# Side-chain replacements in a minibinder against aspartate ammonia-lyase

The starting design is a helical minibinder of 88 residues, modelled against bacterial aspartate ammonia-lyase, of which the sequence below may be one domain.

Target sequence: MKNKVKLKNIEESQEKISTGLSGLAGEYFVAAELSRKGYMASIMLRNTKGIDILAANSTATATAAIQVKTNQGAQKSWILNKKCEDFVESNFFYVFVNLETDSKYPDFHIVPAEIVAKFIREDYQGWLDTPGKKGQKRNDTTMRKFHDRDNLYLGRWDLLLLDQNPI

Starting design: GPVESEEPVETVINESMVILSKIAGAKADDASVAALMDVLREIPDVFTLSPIEILEKVIAKLEAKGPGNEDLLRAVKILLEIKRKEAQ

Predicted structure:
Amino acid sequence: MKNKVKLKNIEESQEKISTGLSGLAGEYFVAAELSRKGYMASIMLRNTKGIDILAANSTATATAAIQVKTNQGAQKSWILNKKCEDFVESNFFYVFVNLETDSKYPDFHIVPAEIVAKFIREDYQGWLDTPGKKGQKRNDTTMRKFHDRDNLYLGRWDLLLLDQNPI
Amino acid sequence: GPVESEEPVETVINESMVILSKIAGAKADDASVAALMDVLREIPDVFTLSPIEILEKVIAKLEAKGPGNEDLLRAVKILLEIKRKEAQ
């Protein structure tokens, strides 16, 4: 009886820590980081694809549109749609969040959209050009993958350019 | 054209990795993550699929690869059963 209830609760708990909740947590962490740095941060009420947070400096003279991508667990790569190869607006940014565990403060990688677009095109082309384990030819698909293994963008909140003096 | 969403793929990745960590402990390693990502990358039009459709294709591809991914295969099968129960 008690063990069956515990196992059922574990299964239900697993469902409650779904991607929806981890994505929301990532957005709250990003908004909190921006706020404590003195920036205005607005989380979009309708969680539409594209922009999750609109950030601005305190005088609203510089803005950044941010998409948040959040990983839970051990993975150090984030998935993107091939459409992101064409999304290169100068004020658009990704913040890639690694939650990993509840006991650690998240890591944040702040990356301009054009850098992400270049990275995922080159990574995908490399994958296409590399046969599978048994020599299989790769077919064209829509999933792209980003990583920042050298931590070039770790904590790079300065890349949002929100501290620029207004003209 | 069909509506695309990244969320079903993100759901499969995140929730499979959580289940994998529970059944494999410290063995929920980079090789299992890489194997799942590689399989997902092979699925045409993956962003048009539901979590159930993605999981069915992932399981088929992992089974076709043969030995070496037993804990990952178990984790994605557990997740498929969870998603099927939710759909009832």

All structures here are computer models, and all effects on binding are predicted from them rather than measured.

The binder rests mainly on its first two helices. In helix 1, Val9 and Ile13 lie against the target's strand residue Ile79, while Glu6 and Glu10 pair with target Lys69. In helix 2, Arg41 and Glu42 form salt bridges with target Asp123 and Arg138, respectively. Phe47, in the following loop, lies against a target patch that includes Ile79 and Met143.

## K22M

K22M is strongly disfavored by the calculation. Lys22, in binder helix 1, only grazes target Ile10 and Gln14, yet with methionine the binder cannot be placed reliably. Losing the charged tip may matter, but such light contacts do not explain so large an effect. The starting design remains the baseline.

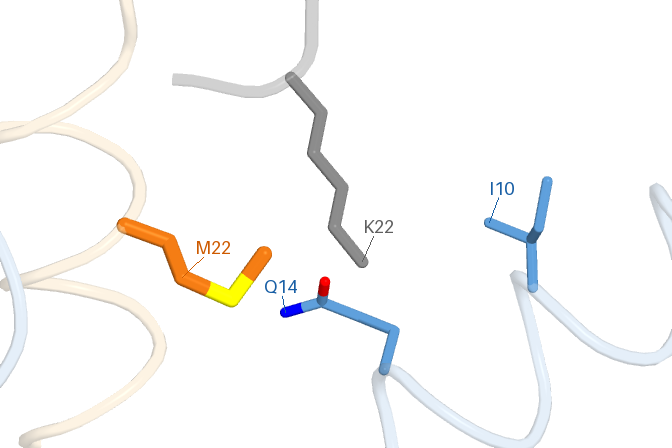
K22M laid onto the earlier pose near target Ile10 and Gln14, with the old side chain gray, the new one orange and target residues blue. Here and below, any dashes link polar atoms that lie close in one sampled model; the description keeps to bonds found in a majority of the models.

## T11Q

T11Q is predicted to be harmless. Thr11 in helix 1 brushes target Thr19, whereas glutamine finds no lasting partner. Exchanging polar side chains at such a marginal contact probably costs little. The baseline is unchanged.

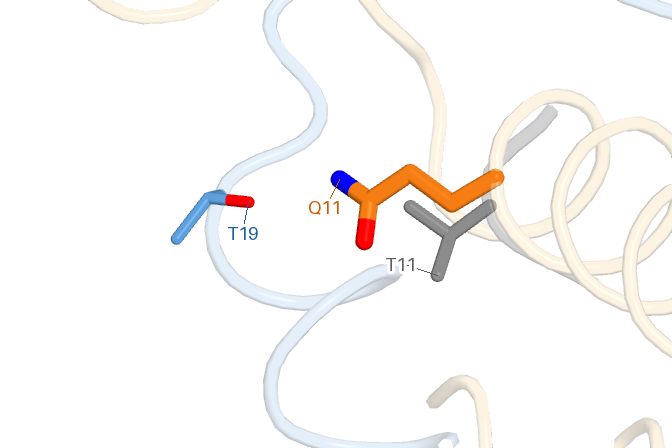
T11Q beside target Thr19.

## K65Q

K65Q is expected to enhance affinity and joins the baseline. Lys65 in helix 3 has no persistent target contact, while glutamine lightly touches target Lys133 and Lys134. Removing a positive charge near these lysines plausibly eases repulsion. Other contacts also change: binder Glu42 settles against target Trp127, while binder Glu10 loses its salt bridge to target Lys69.

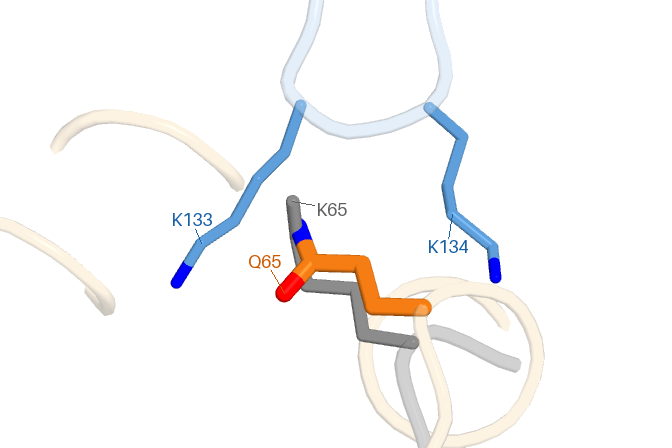
K65Q with target Lys133 and Lys134.

## E42S

E42S is predicted to be very harmful. Glu42 in helix 2 leans on target Trp127, hydrogen-bonds to Gln136 and pairs with Arg138. Serine merely skims target Trp127 and Thr141, and seems to lack both the reach and the charge to engage the arginine. Glu42 stays.

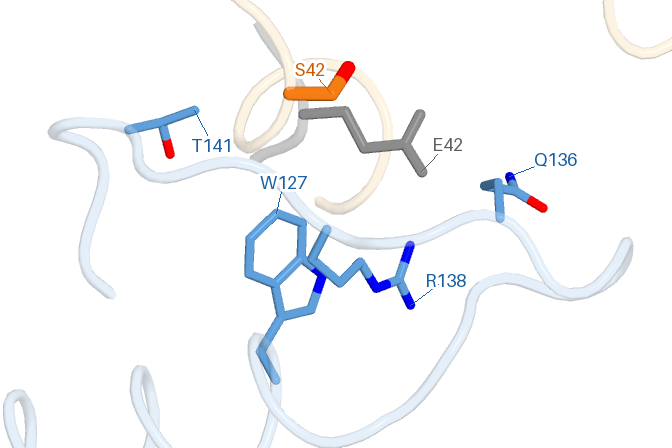
E42S among target Trp127, Gln136, Arg138 and Thr141.

## I13N

The calculation disfavors I13N. Ile13 in helix 1 sits against target Gln75 and Ile79, but asparagine holds neither. The binder shifts, and its Glu4 loses links to target Asn81 and Lys83. A short polar amide is probably a poor substitute for isoleucine's nonpolar surface, and the variant is set aside.

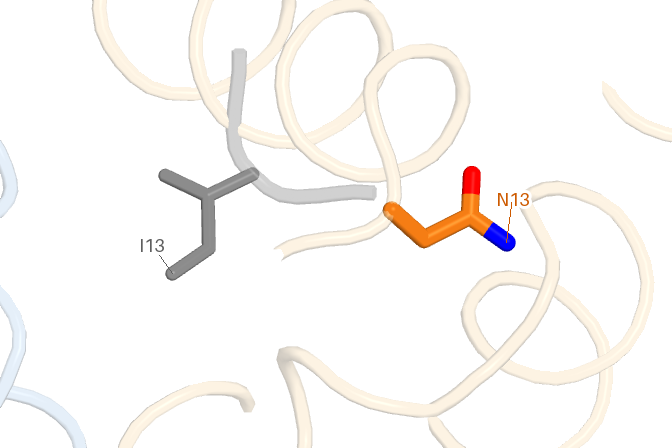
I13N, with the old binder laid onto the new pose.

## D38E

D38E is expected to leave affinity about the same. Asp38 in helix 2 hydrogen-bonds to target Trp127 and forms a salt bridge with Arg138. The longer glutamate keeps only the salt bridge, suggesting that the hydrogen bond is dispensable. The baseline keeps aspartate.

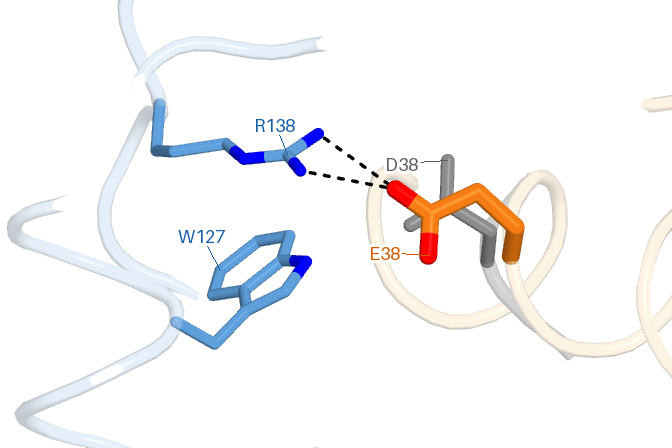
D38E with target Trp127 and Arg138.

## I13Y

I13Y is favored by the calculation and is carried forward. Tyrosine contacts target Gln75 and Ile79 just as isoleucine does, but its broad ring may cover them more fully. Binder Asn14 also regains a hydrogen bond to the backbone of target Gln72, and binder Met37 comes to rest on target Ser77, so the benefit may be spread across the interface.

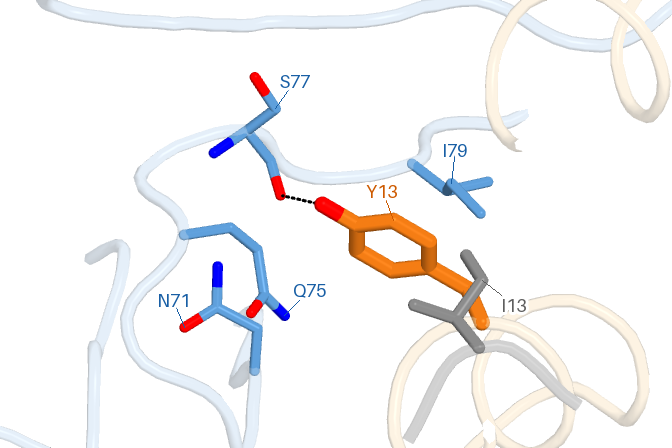
I13Y with target Asn71, Gln75, Ser77 and Ile79.

## M17N

M17N is expected to reduce affinity sharply. Met17 in helix 1 lies along target Gln75, whereas asparagine meets target Ile79 in a shifted pose. Binder Lys27 and Met37 leave target Ala74 and Ser77, respectively. Methionine's long, flexible chain may help seat the helix, and it is retained.

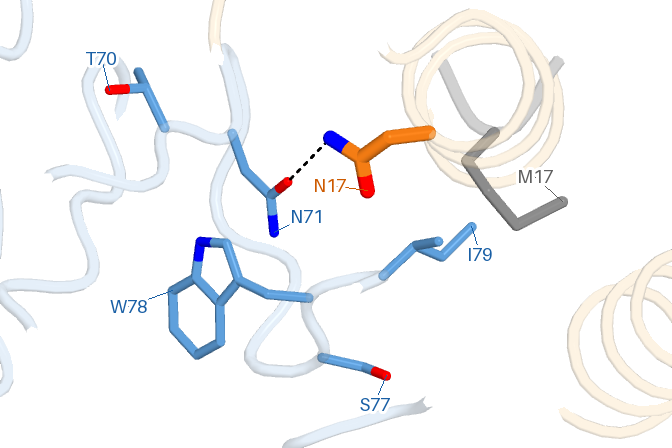
M17N near target Thr70, Asn71, Ser77, Trp78 and Ile79, with the old binder laid onto the new pose.

## K22R

The calculation is indifferent to K22R. Binder Lys22 now makes glancing contact with target Lys6, Ile10 and Ser13, while arginine hydrogen-bonds to the Ser13 backbone. Since arginine is tolerated and methionine is not, the position seems to prefer a positive or at least polar tip. Lysine remains in the baseline.

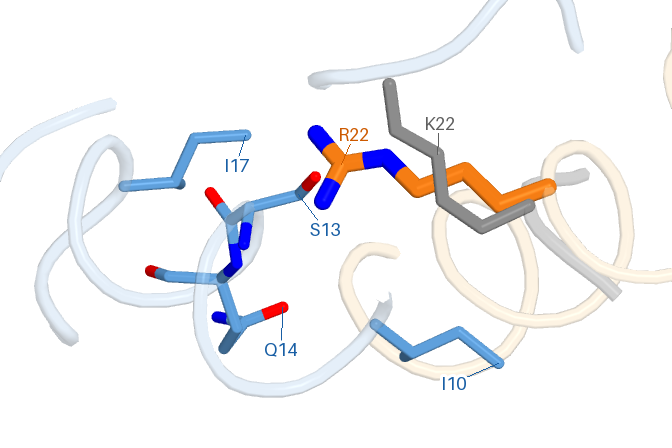
K22R beside target Ile10, Ser13, Gln14 and Ile17.

## F47D

For F47D, the prediction is a large loss of affinity. The binder's loop residue Phe47 spreads across target Ile79, Leu80, Asn81, Thr142 and Met143. Aspartate offers only a hydrogen bond to target Thr142, and the binder moves. A small charged group presumably cannot replace a ring on this partly hydrophobic patch, so the baseline stands.

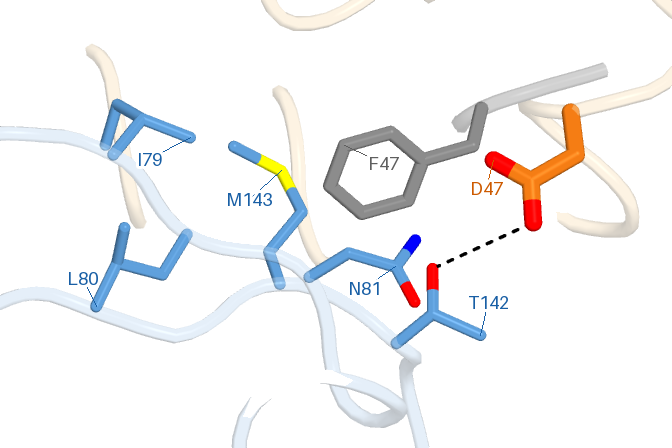
F47D with target Ile79, Leu80, Asn81, Thr142 and Met143.

## V9F

V9F is heavily disfavored by the calculation. Val9 in helix 1 rests on target Ile79, and phenylalanine reaches Met143 as well. However, the pose shifts, and contacts with target Gln72, Ala74 and Ser77 are lost. The ring may be too bulky for the original fit, gaining local contact at the expense of the wider interface. Valine is kept.

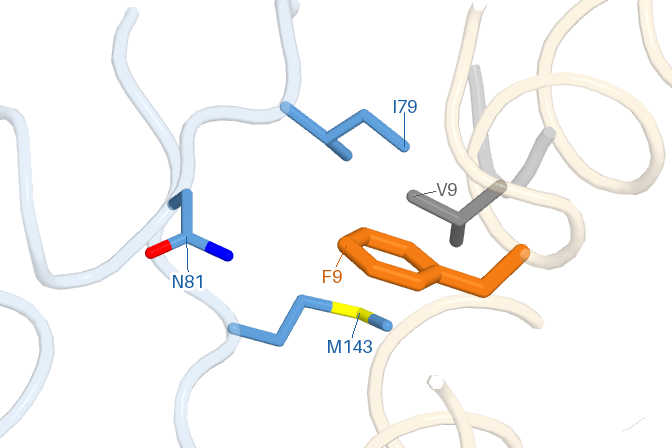
V9F with target Ile79, Asn81 and Met143.

## A34D

A34D is predicted to be helpful and enters the baseline. Ala34 in helix 2 has no stable partner, but aspartate forms salt bridges with target Lys145 and Arg149. The likely gain comes from matching this positive patch without giving up an existing contact. Binder Met37 also picks up target Trp78.

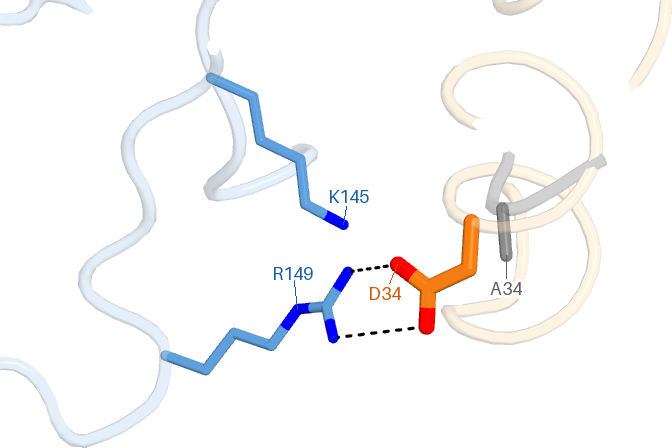
A34D with target Lys145 and Arg149.

## Y13S

Y13S is expected to reduce affinity greatly. In the current baseline, Tyr13 covers target Gln75, Ser77 and Ile79 and hydrogen-bonds to the Ser77 backbone. Serine maintains none of this, and the binder repositions. As with asparagine, a small polar side chain seems unable to fill the site. Tyrosine stays.

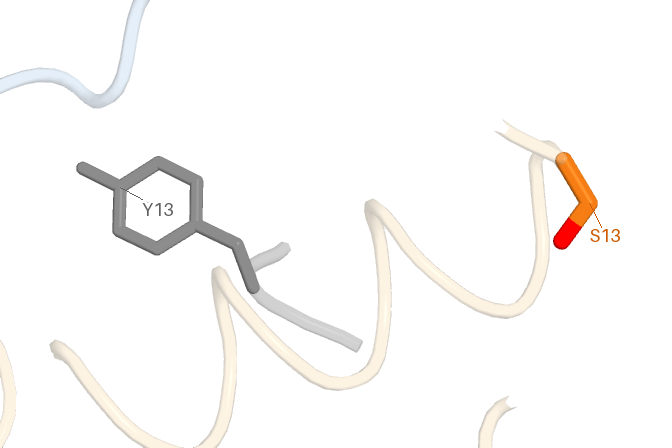
Y13S, with the old binder laid onto the new pose.

## D38S

D38S is predicted to be harmless. Serine gives up binder Asp38's salt bridge to target Arg138 and its hydrogen bond to Trp127, leaving only a faint touch on the tryptophan. Together with D38E, this suggests that these interactions add little overall, although new helix 1 contacts with target Thr19 and Ile79 may compensate. The replacement is not adopted.

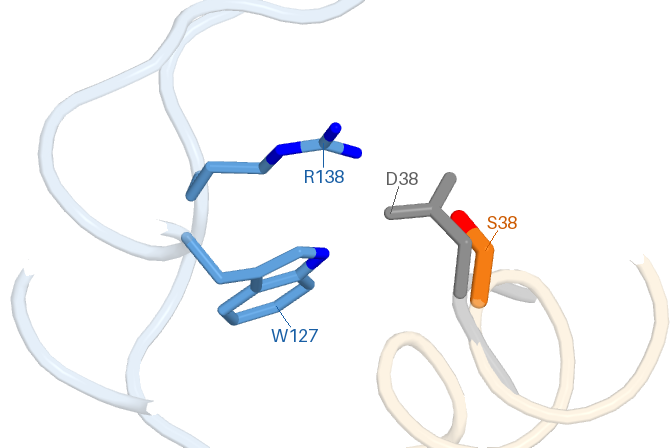
D38S with target Trp127 and Arg138.

## R41Q

The calculation strongly disfavors R41Q. Arg41 in helix 2 pairs with target Asp123, lies against Trp127, Met143 and Lys145, and hydrogen-bonds through its backbone to Thr141. The glutamine variant yields no trustworthy pose, so its contacts are unknown. Arginine's length and salt bridge apparently outweigh any repulsion from target Lys145, and it is retained.

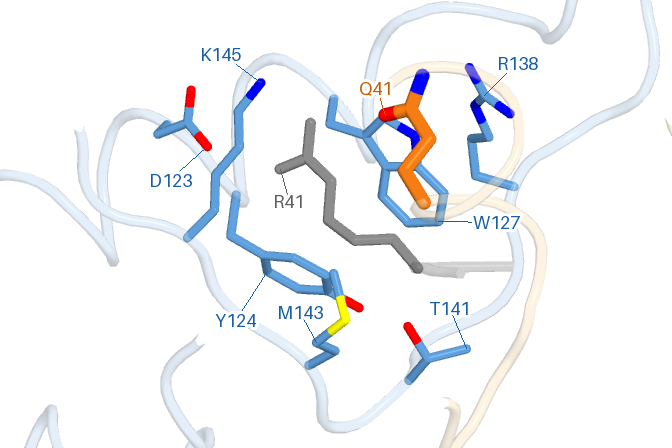
R41Q laid onto the earlier pose among target Asp123, Tyr124, Trp127, Arg138, Thr141, Met143 and Lys145.

## K65Q+I13Y+A34D

The best design of the series carries K65Q+I13Y+A34D. It is strongly favored over the start by the calculation, and its interface is modelled with confidence.

Final design: GPVESEEPVETVYNESMVILSKIAGAKADDASVDALMDVLREIPDVFTLSPIEILEKVIAKLEAQGPGNEDLLRAVKILLEIKRKEAQ

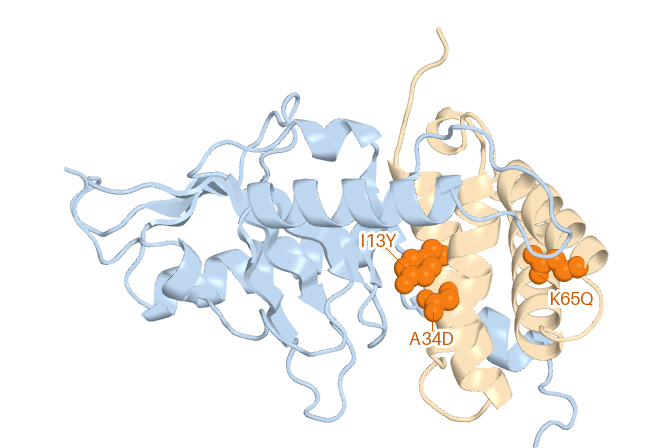
The whole final complex, with the target pale blue, the binder pale orange and the side chains of K65Q+I13Y+A34D as orange spheres.

## What the target wants from a binder

Along the target surface around Gln75, Ile79 and Met143, the predictions favor well-fitted, largely nonpolar side chains. On the binder, that means a large residue at position 13, with tyrosine preferred to isoleucine, together with Met17 and Phe47. Bulk is not favored everywhere, since position 9 does much better with valine than with phenylalanine.

Around this core, they favor complementary charges: binder Arg41 opposite target Asp123, binder Glu42 opposite target Arg138, and binder Asp34 opposite target Lys145 and Arg149. Neutral glutamine is preferred to lysine at binder position 65, near the target's loop lysines, and position 22 accepts lysine or arginine. Binder positions 11 and 38 tolerate the replacements tried.

The predictions argue against small polar residues at binder positions 13, 17 and 47, a bulky ring at 9, and the uncharged replacements tried at 22, 41 and 42.